# A minibinder against a putative pre-16S rRNA nuclease

The starting design was a helical minibinder of 66 residues that lay with its first and fourth helices against a putative pre-16S rRNA nuclease from Lewinellaceae. All structures and binding changes described here came from computation, and none was measured at the bench.

Target sequence: MRILAIDYGAKKCGIAVSDPLRIIATGLATVPTGQLLAWLERYLKEEQVGDLVIGESRHKDGTPNKIHSEIVGFERKFTKLYPAITLHRQDEFYTSQRAKQAMLDMGLGRKKRQEKARVDKIAATIILQDFMETLR

Starting binder: DAVEFMRVFSRASIYGDDPDDILRAMRRAFGGDIARLKSFMTPEFVAYMRKNAPGFDKFEAVLLAQ

Computed backbone of the complex, before any changes:
């Protein structure tokens, strides 16, 4: 069964997915946060998912980001709707900065920097890759 | 083995889908052994990778042209 990973943002969420063998992490989509559950409902009808990983960035001193309560609310709704899918929380310190640096290393111009969808998908892929490494 | 190929491909493709950049990373990881990289391209493995790894088709084309 596949793993989904989410870079949960206040306005938009980046989504990444593994292959069925849980070896390859691939960026899948960026969706508005208010549409996340609807998007997941459609995806889960077509694909078998065993695990959902939610990336939560913390401040350097370990204090939660301001969106923490929104993530908890989402987790409660998701668990009620999909009790067979295991939820995980992954601490992804500076994941968005790693995604932005990766875009600069690829030589993407300032126009591509405006594509927050690209940054969010790369961040979600990093979250998923990091989680999959813990399974080894 | 094929799992190592998949792991290296996954890491190489996190930050972009440029097949030449991915090939450069794969070559480095496999000691420059292009013949070994090509040896993974069985029909079954290719079908799996095309289905589950967006951008693999472009990487496959560049690899096989080597």
């Amino acid at each position: 069964m596949r793993i989904l990973a989410i870079d949960y943002g206040a306005k938009k969420c980046g989504i990444a997915v593994s292959d069925p063998l849980r070896i390859i992490a691939t960026g899948l989509a960026t969706v508005p946060t208010g549409q996340l559950l609807a998007w997941l409902e459609r995806y889960l009808k077509e694909e078998q998912v065993g695990d959902l990983v939610i990336g939560e960035s913390r401040h350097k001193d370990g204090t939660p980001n301001k969106i923490h309560s929104e993530i908890v609310g989402f987790e409660r709704k998701f668990t009620k709707l999909y009790p067979a899918i295991t939820l995980h929380r992954q601490d992804e310190f500076y994941t968005s900065q790693r995604a932005k640096q990766a875009m600069l290393d690829m030589g993407l111009g300032r126009k591509k920097r405006q594509e927050k969808a690209r940054v969010d998908k790369i961040a979600a892929t990093i979250i998923l890759q990091d989680f999959m490494e813990t399974l080894r | 083995d094929a799992v190592e190929f998949m792991r290296v491909f996954s890491r190489a493709s996190i930050y972009g889908d440029d097949p030449d950049d991915i090939l450069r990373a794969m070559r480095r990881a496999f000691g420059g052994d292009i013949a070994r990289l090509k040896s993974f391209m069985t029909p079954e493995f290719v079908a799996y990778m095309r289905k589950n790894a967006p951008g693999f088709d472009k990487f496959e084309a560049v690899l096989l042209a080597q």

Along binder helix 1, V3 and M6 rested on target I23, S10 hydrogen-bonded to target Q129 and the backbone of target A25, and I14 and Y15 lay against the target helix bearing I126. From helix 4, Y48 and N52 reached target D19. Binder M6, S10, M49 and A53 gathered around target I24. This design was the first baseline, the best so far on which each variant was built.

## R11Y and M49K

With R11Y and M49K, predicted affinity fell sharply, and no reliable pose emerged. Binder R11 had only grazed target Q129 and E133, whereas M49 had packed against target I24. A charged lysine may have suited that hydrophobic contact badly, though the tyrosine could also have contributed.

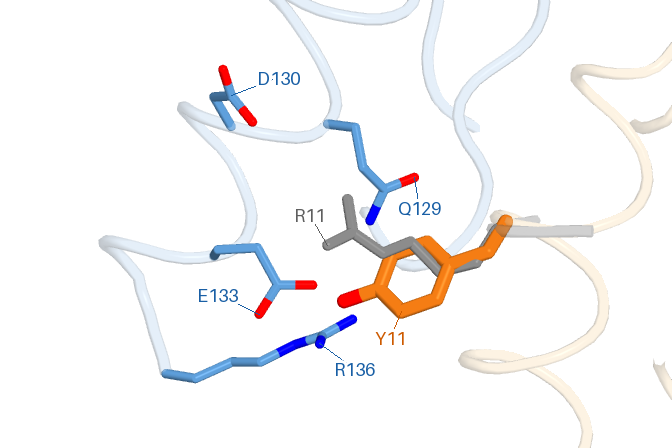
R11Y, laid onto the earlier pose near target Q129, D130, E133 and R136, with the old side chain gray, the new one orange and target residues blue. Dashes in these pictures mark polar contacts in a single prediction; a bond that most other predictions lack is treated as absent in the text.

## M6L and I14F

The variant carrying M6L and I14F was a much poorer predicted binder and could not be placed with confidence. Binder M6 had covered target I23 and I24, and I14 had met target T125, I126 and Q129. Both replacements were hydrophobic, so shape was the likelier problem: leucine branches where methionine bends, and phenylalanine needs more room than isoleucine.

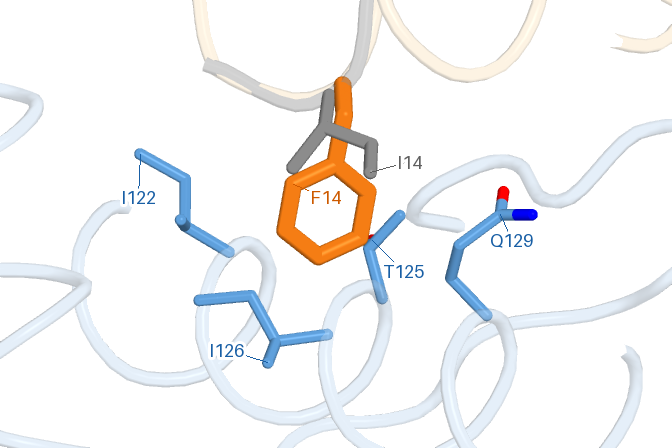
I14F, laid onto the earlier pose beside target I122, T125, I126 and Q129.

## S10H and Y15H

S10H and Y15H left predicted affinity about level, and the baseline stayed. Binder H10 packed on target I24 and A25 without the serine's hydrogen bonds. H15 only brushed target D105 and M106, where tyrosine had packed against A102, M106, I122 and I126. The pose shifted, bringing binder M6 onto target L21, which may have offset some of the losses.

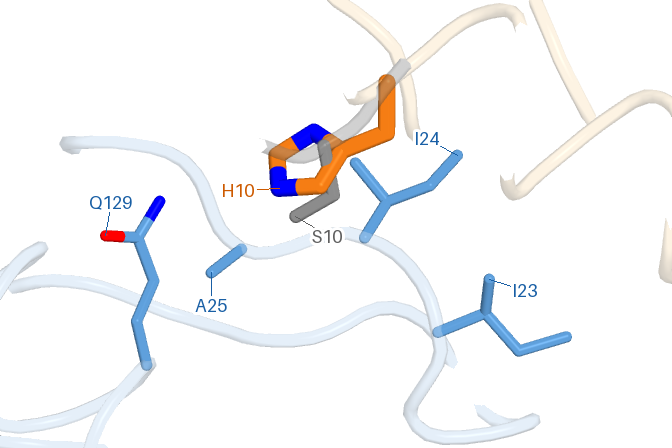
S10H beside target I23, I24, A25 and Q129.

## M6W and A53I

For M6W with A53I, the predicted effect was strongly negative, with no trustworthy pose. Both original binder residues had touched target I24, and both replacements were larger. Crowding around that isoleucine was a plausible cause.

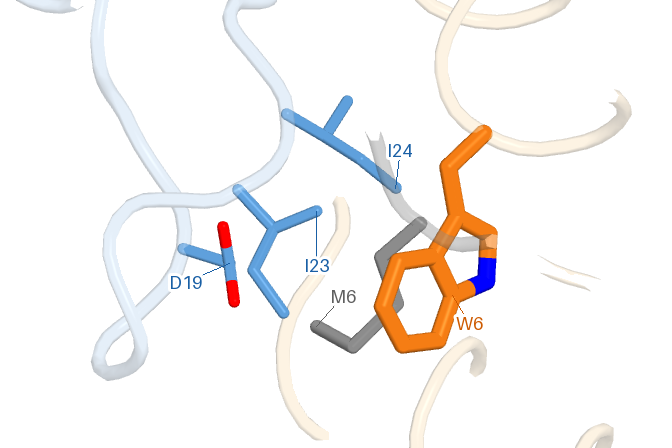
M6W near target D19, I23 and I24.

## R7Y and R11L

R7Y and R11L came out behind in the prediction. Binder R7 had packed on target R136 despite their like charges, while Y7 lay on target Q129 and E133 and hydrogen-bonded to the latter. L11 reached target M103 and M106. These seemingly favorable contacts did not explain the decline.

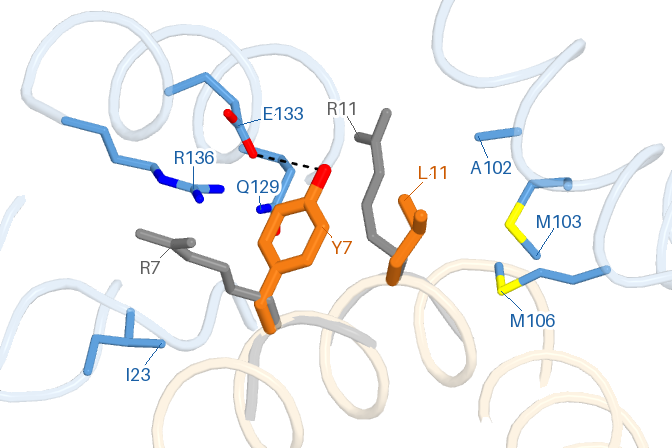
R7Y and R11L, with the old binder laid onto the new pose, near target M103, M106, Q129, E133 and R136.

## Y15I and Y48E

Combining Y15I with Y48E lowered predicted affinity steeply and left the pose unresolved. Binder Y15 had filled a hydrophobic patch, and Y48 had packed on target D19 and L21 while hydrogen-bonding to both. Since histidine at 15 had been tolerated in another pairing, suspicion fell more on the glutamate, which could repel target D19.

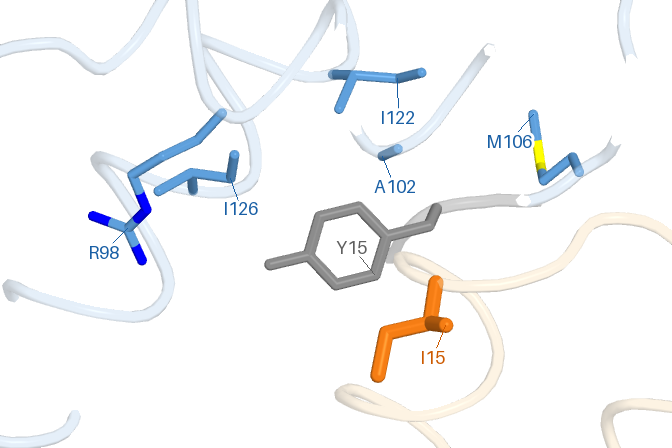
Y15I, laid onto the earlier pose among target R98, A102, M106, I122 and I126.

## F9Y and N52Y

F9Y and N52Y gave a better predicted binder, which became the baseline. Binder N52 had hydrogen-bonded to target R2 and touched D19. The tyrosine gave up that bond but packed against target R2, D19 and P20, as a broad ring can against proline and the stems of charged side chains. Position 9 made no lasting target contact in either form, so Y52 was the likelier contributor, though it was not tested alone.

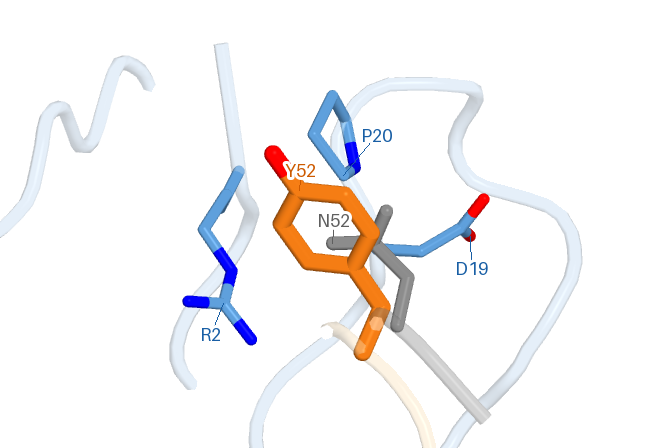
N52Y beside target R2, D19 and P20.

## M49L and A53P

M49L together with A53P fell far behind in the prediction, yielding no dependable pose. Both binder positions had packed on target I24. Leucine may have fitted less well than methionine, or proline may have distorted the loop after helix 4.

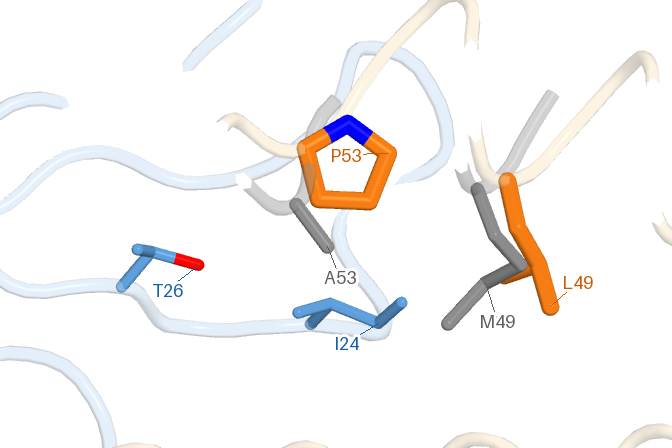
M49L and A53P near target I24 and T26.

## R7Q and S10N

Predicted affinity fell with R7Q and S10N. Binder Q7 only skimmed target I23 and R136. N10 kept the packing on target I24 and the bond to the target A25 backbone, but lost the bond to Q129. Because the histidine variant had lost that bond without evident cost, removing R7 was perhaps the greater problem.

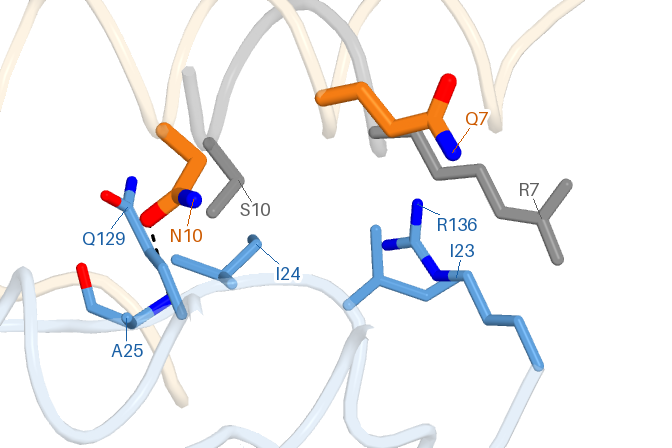
R7Q and S10N near target I23, I24, A25, Q129 and R136.

## I14T and G16L

With I14T and G16L, predicted affinity rose, and both were carried forward. Binder T14 kept the packing on target T125 and Q129, added I122, and hydrogen-bonded to Q129; threonine keeps isoleucine's branching while offering a hydroxyl to this partly polar surface. L16 packed on target L108, which glycine had scarcely reached. Binder Y52 also gained a backbone hydrogen bond to target T26. Either substitution, or both, could have brought the gain.

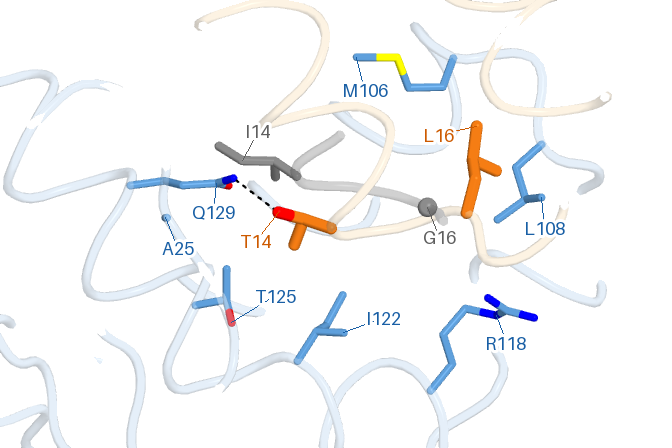
I14T and G16L near target M106, L108, R118, I122, T125 and Q129.

## R7D and L16H

The predicted effect of R7D and L16H was negative. Binder D7 turned the like-charge pairing with target R136 into a salt bridge, and H16 still packed on target L108. An exposed salt bridge may be worth little, and histidine is a more polar partner for leucine, but the contacts alone did not account for the result.

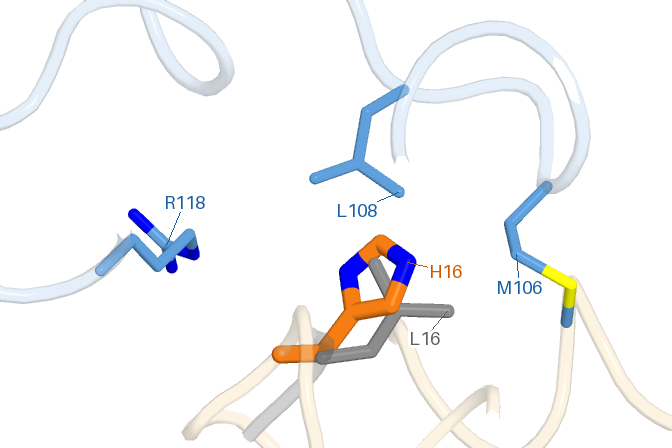
L16H near target M106, L108 and R118.

## V8A and D20R

V8A and D20R made no appreciable difference to predicted binding and were not kept. Neither binder position held a persistent target contact before or after, consistent with that outcome, although binder T14 lost its packing on target I122.

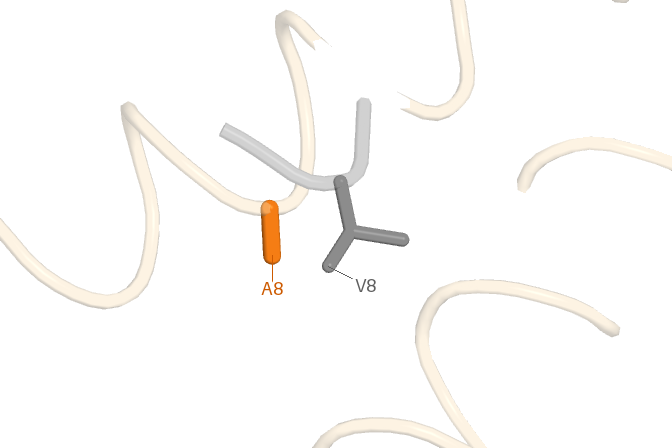
V8A, with no target residue close enough to be drawn.

## V3A and S13F

The variant with V3A and S13F roughly tied with the baseline in the prediction and was set aside. Binder A3 largely withdrew from target I23, but binder R7 now packed there, perhaps compensating. Position 13 had no stable target contact as either serine or phenylalanine.

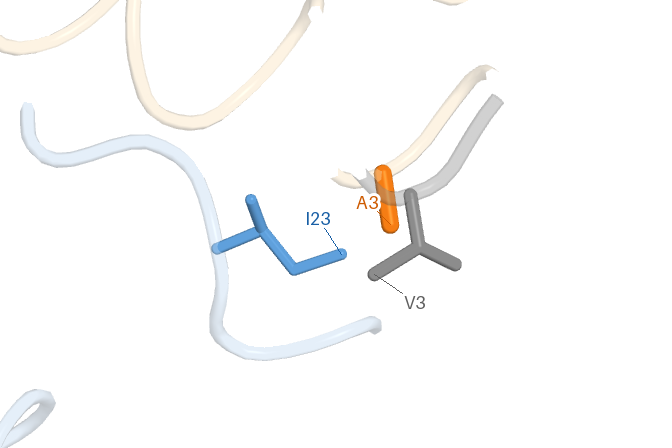
V3A beside target I23.

## V3A and R28Q

Pairing V3A with R28Q left predicted affinity essentially unchanged, so the baseline stood. Binder R7 again met target I23. Binder Q28 lost the arginine's hydrogen bond to the target D105 backbone and only lightly touched M106 and G107, suggesting that this bond was dispensable.

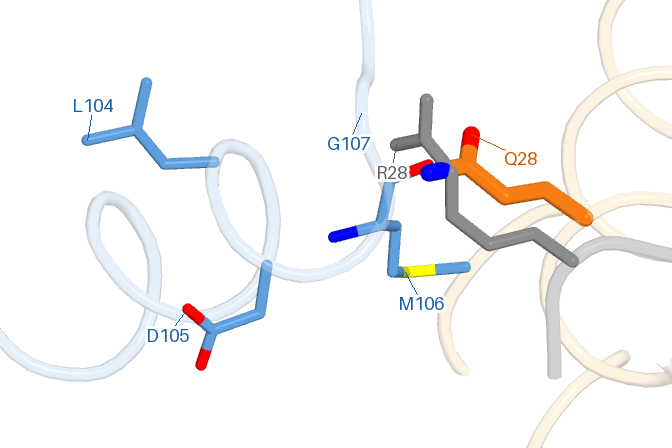
R28Q near target L104, D105, M106 and G107.

## L16A and M49F

L16A with M49F produced a far poorer predicted binder. Binder A16 still touched target L108, and F49 still packed on target I24. However, binder A53 lost its contact with I24 while Y48 gained one. The phenyl ring may have disturbed the fit there, and alanine offered L108 less surface than leucine had.

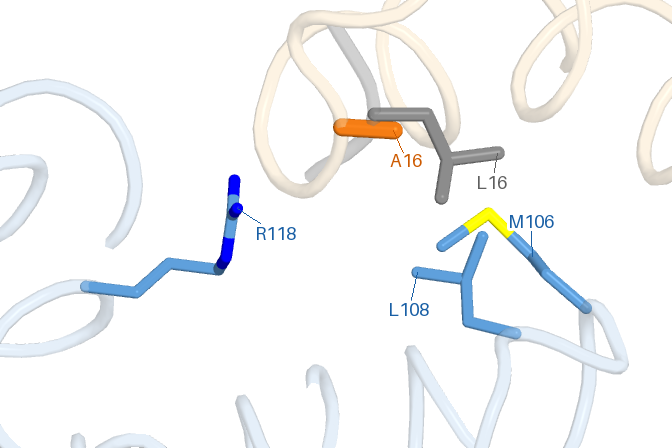
L16A near target M106, L108 and R118.

## L16Y and Y48F

L16Y and Y48F came out behind the baseline in the prediction. Binder Y16 remained against target L108. F48 preserved the packing on target D19 and L21 but, lacking a hydroxyl, lost the hydrogen bond to D19. That loss was a reasonable explanation, though the bulkier residue at 16 could have shared the cost.

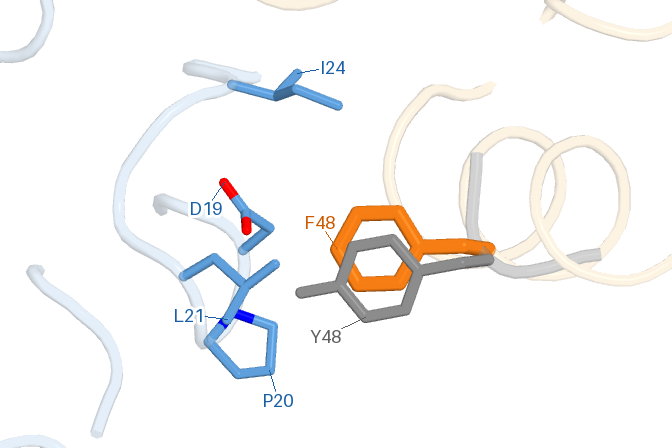
Y48F near target D19, P20, L21 and I24.

## R11M and Y52N

R11M and Y52N brought a large fall in predicted affinity. In this baseline, binder R11 formed a salt bridge with target E133, despite lying near target R98; methionine traded that for packing on target M106 and Q129. Binder N52 touched only target D19, losing R2, P20 and the backbone bond to T26. Both losses probably mattered, but their shares could not be separated.

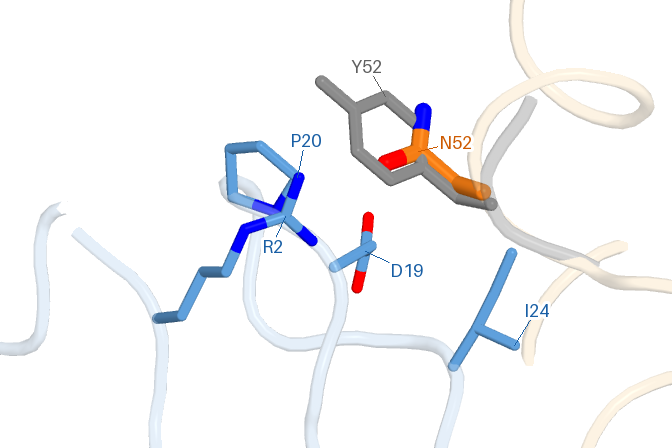
Y52N near target R2, D19, P20 and I24.

## The resulting design

The best design carried F9Y, I14T, G16L and N52Y. It was a far better predicted binder than the start, with a confidently modelled interface.

Final binder: DAVEFMRVYSRASTYLDDPDDILRAMRRAFGGDIARLKSFMTPEFVAYMRKYAPGFDKFEAVLLAQ

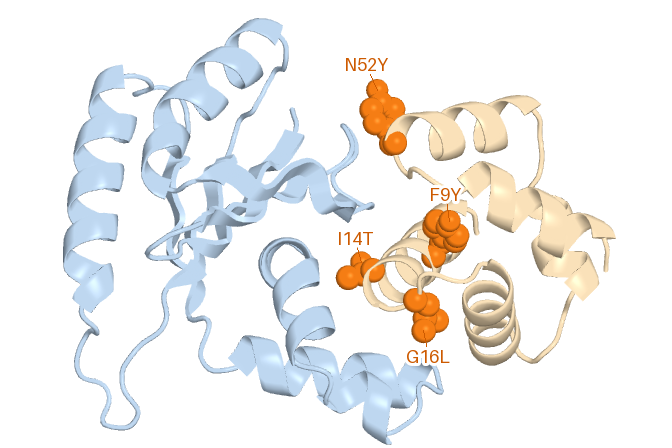
The final complex, with the target pale blue, the binder pale orange and side chains differing from the start as orange spheres.

## What the target wants from a binder

The predictions favored a close hydrophobic fit around target I23 and I24, supplied by binder M6, M49 and the small A53. Every variant that altered one of these fared far worse, so charge, extra bulk and even a swap to leucine looked risky. Beside them, the favored residues were tyrosine at binder 48, able to hydrogen-bond to target D19, and tyrosine at 52, spread across target R2, D19 and P20. An acid at 48 seemed best avoided.

On the other side, the predictions favored a small, hydroxyl-bearing threonine at binder 14 against target Q129, and leucine at 16 against target L108, over smaller or ring-bearing alternatives. Binder Y15 covered the hydrophobic patch around target A102 and I126, and S10 bonded to the target A25 backbone, although histidines at both were tolerated together. Arginines at binder 7 and 11 were worth keeping despite nearby positive charges, since every variant replacing either did worse. Binder positions 3, 8, 13, 20 and 28 appeared more forgiving. Because substitutions always came in pairs, each of these preferences remained an inference about a single position.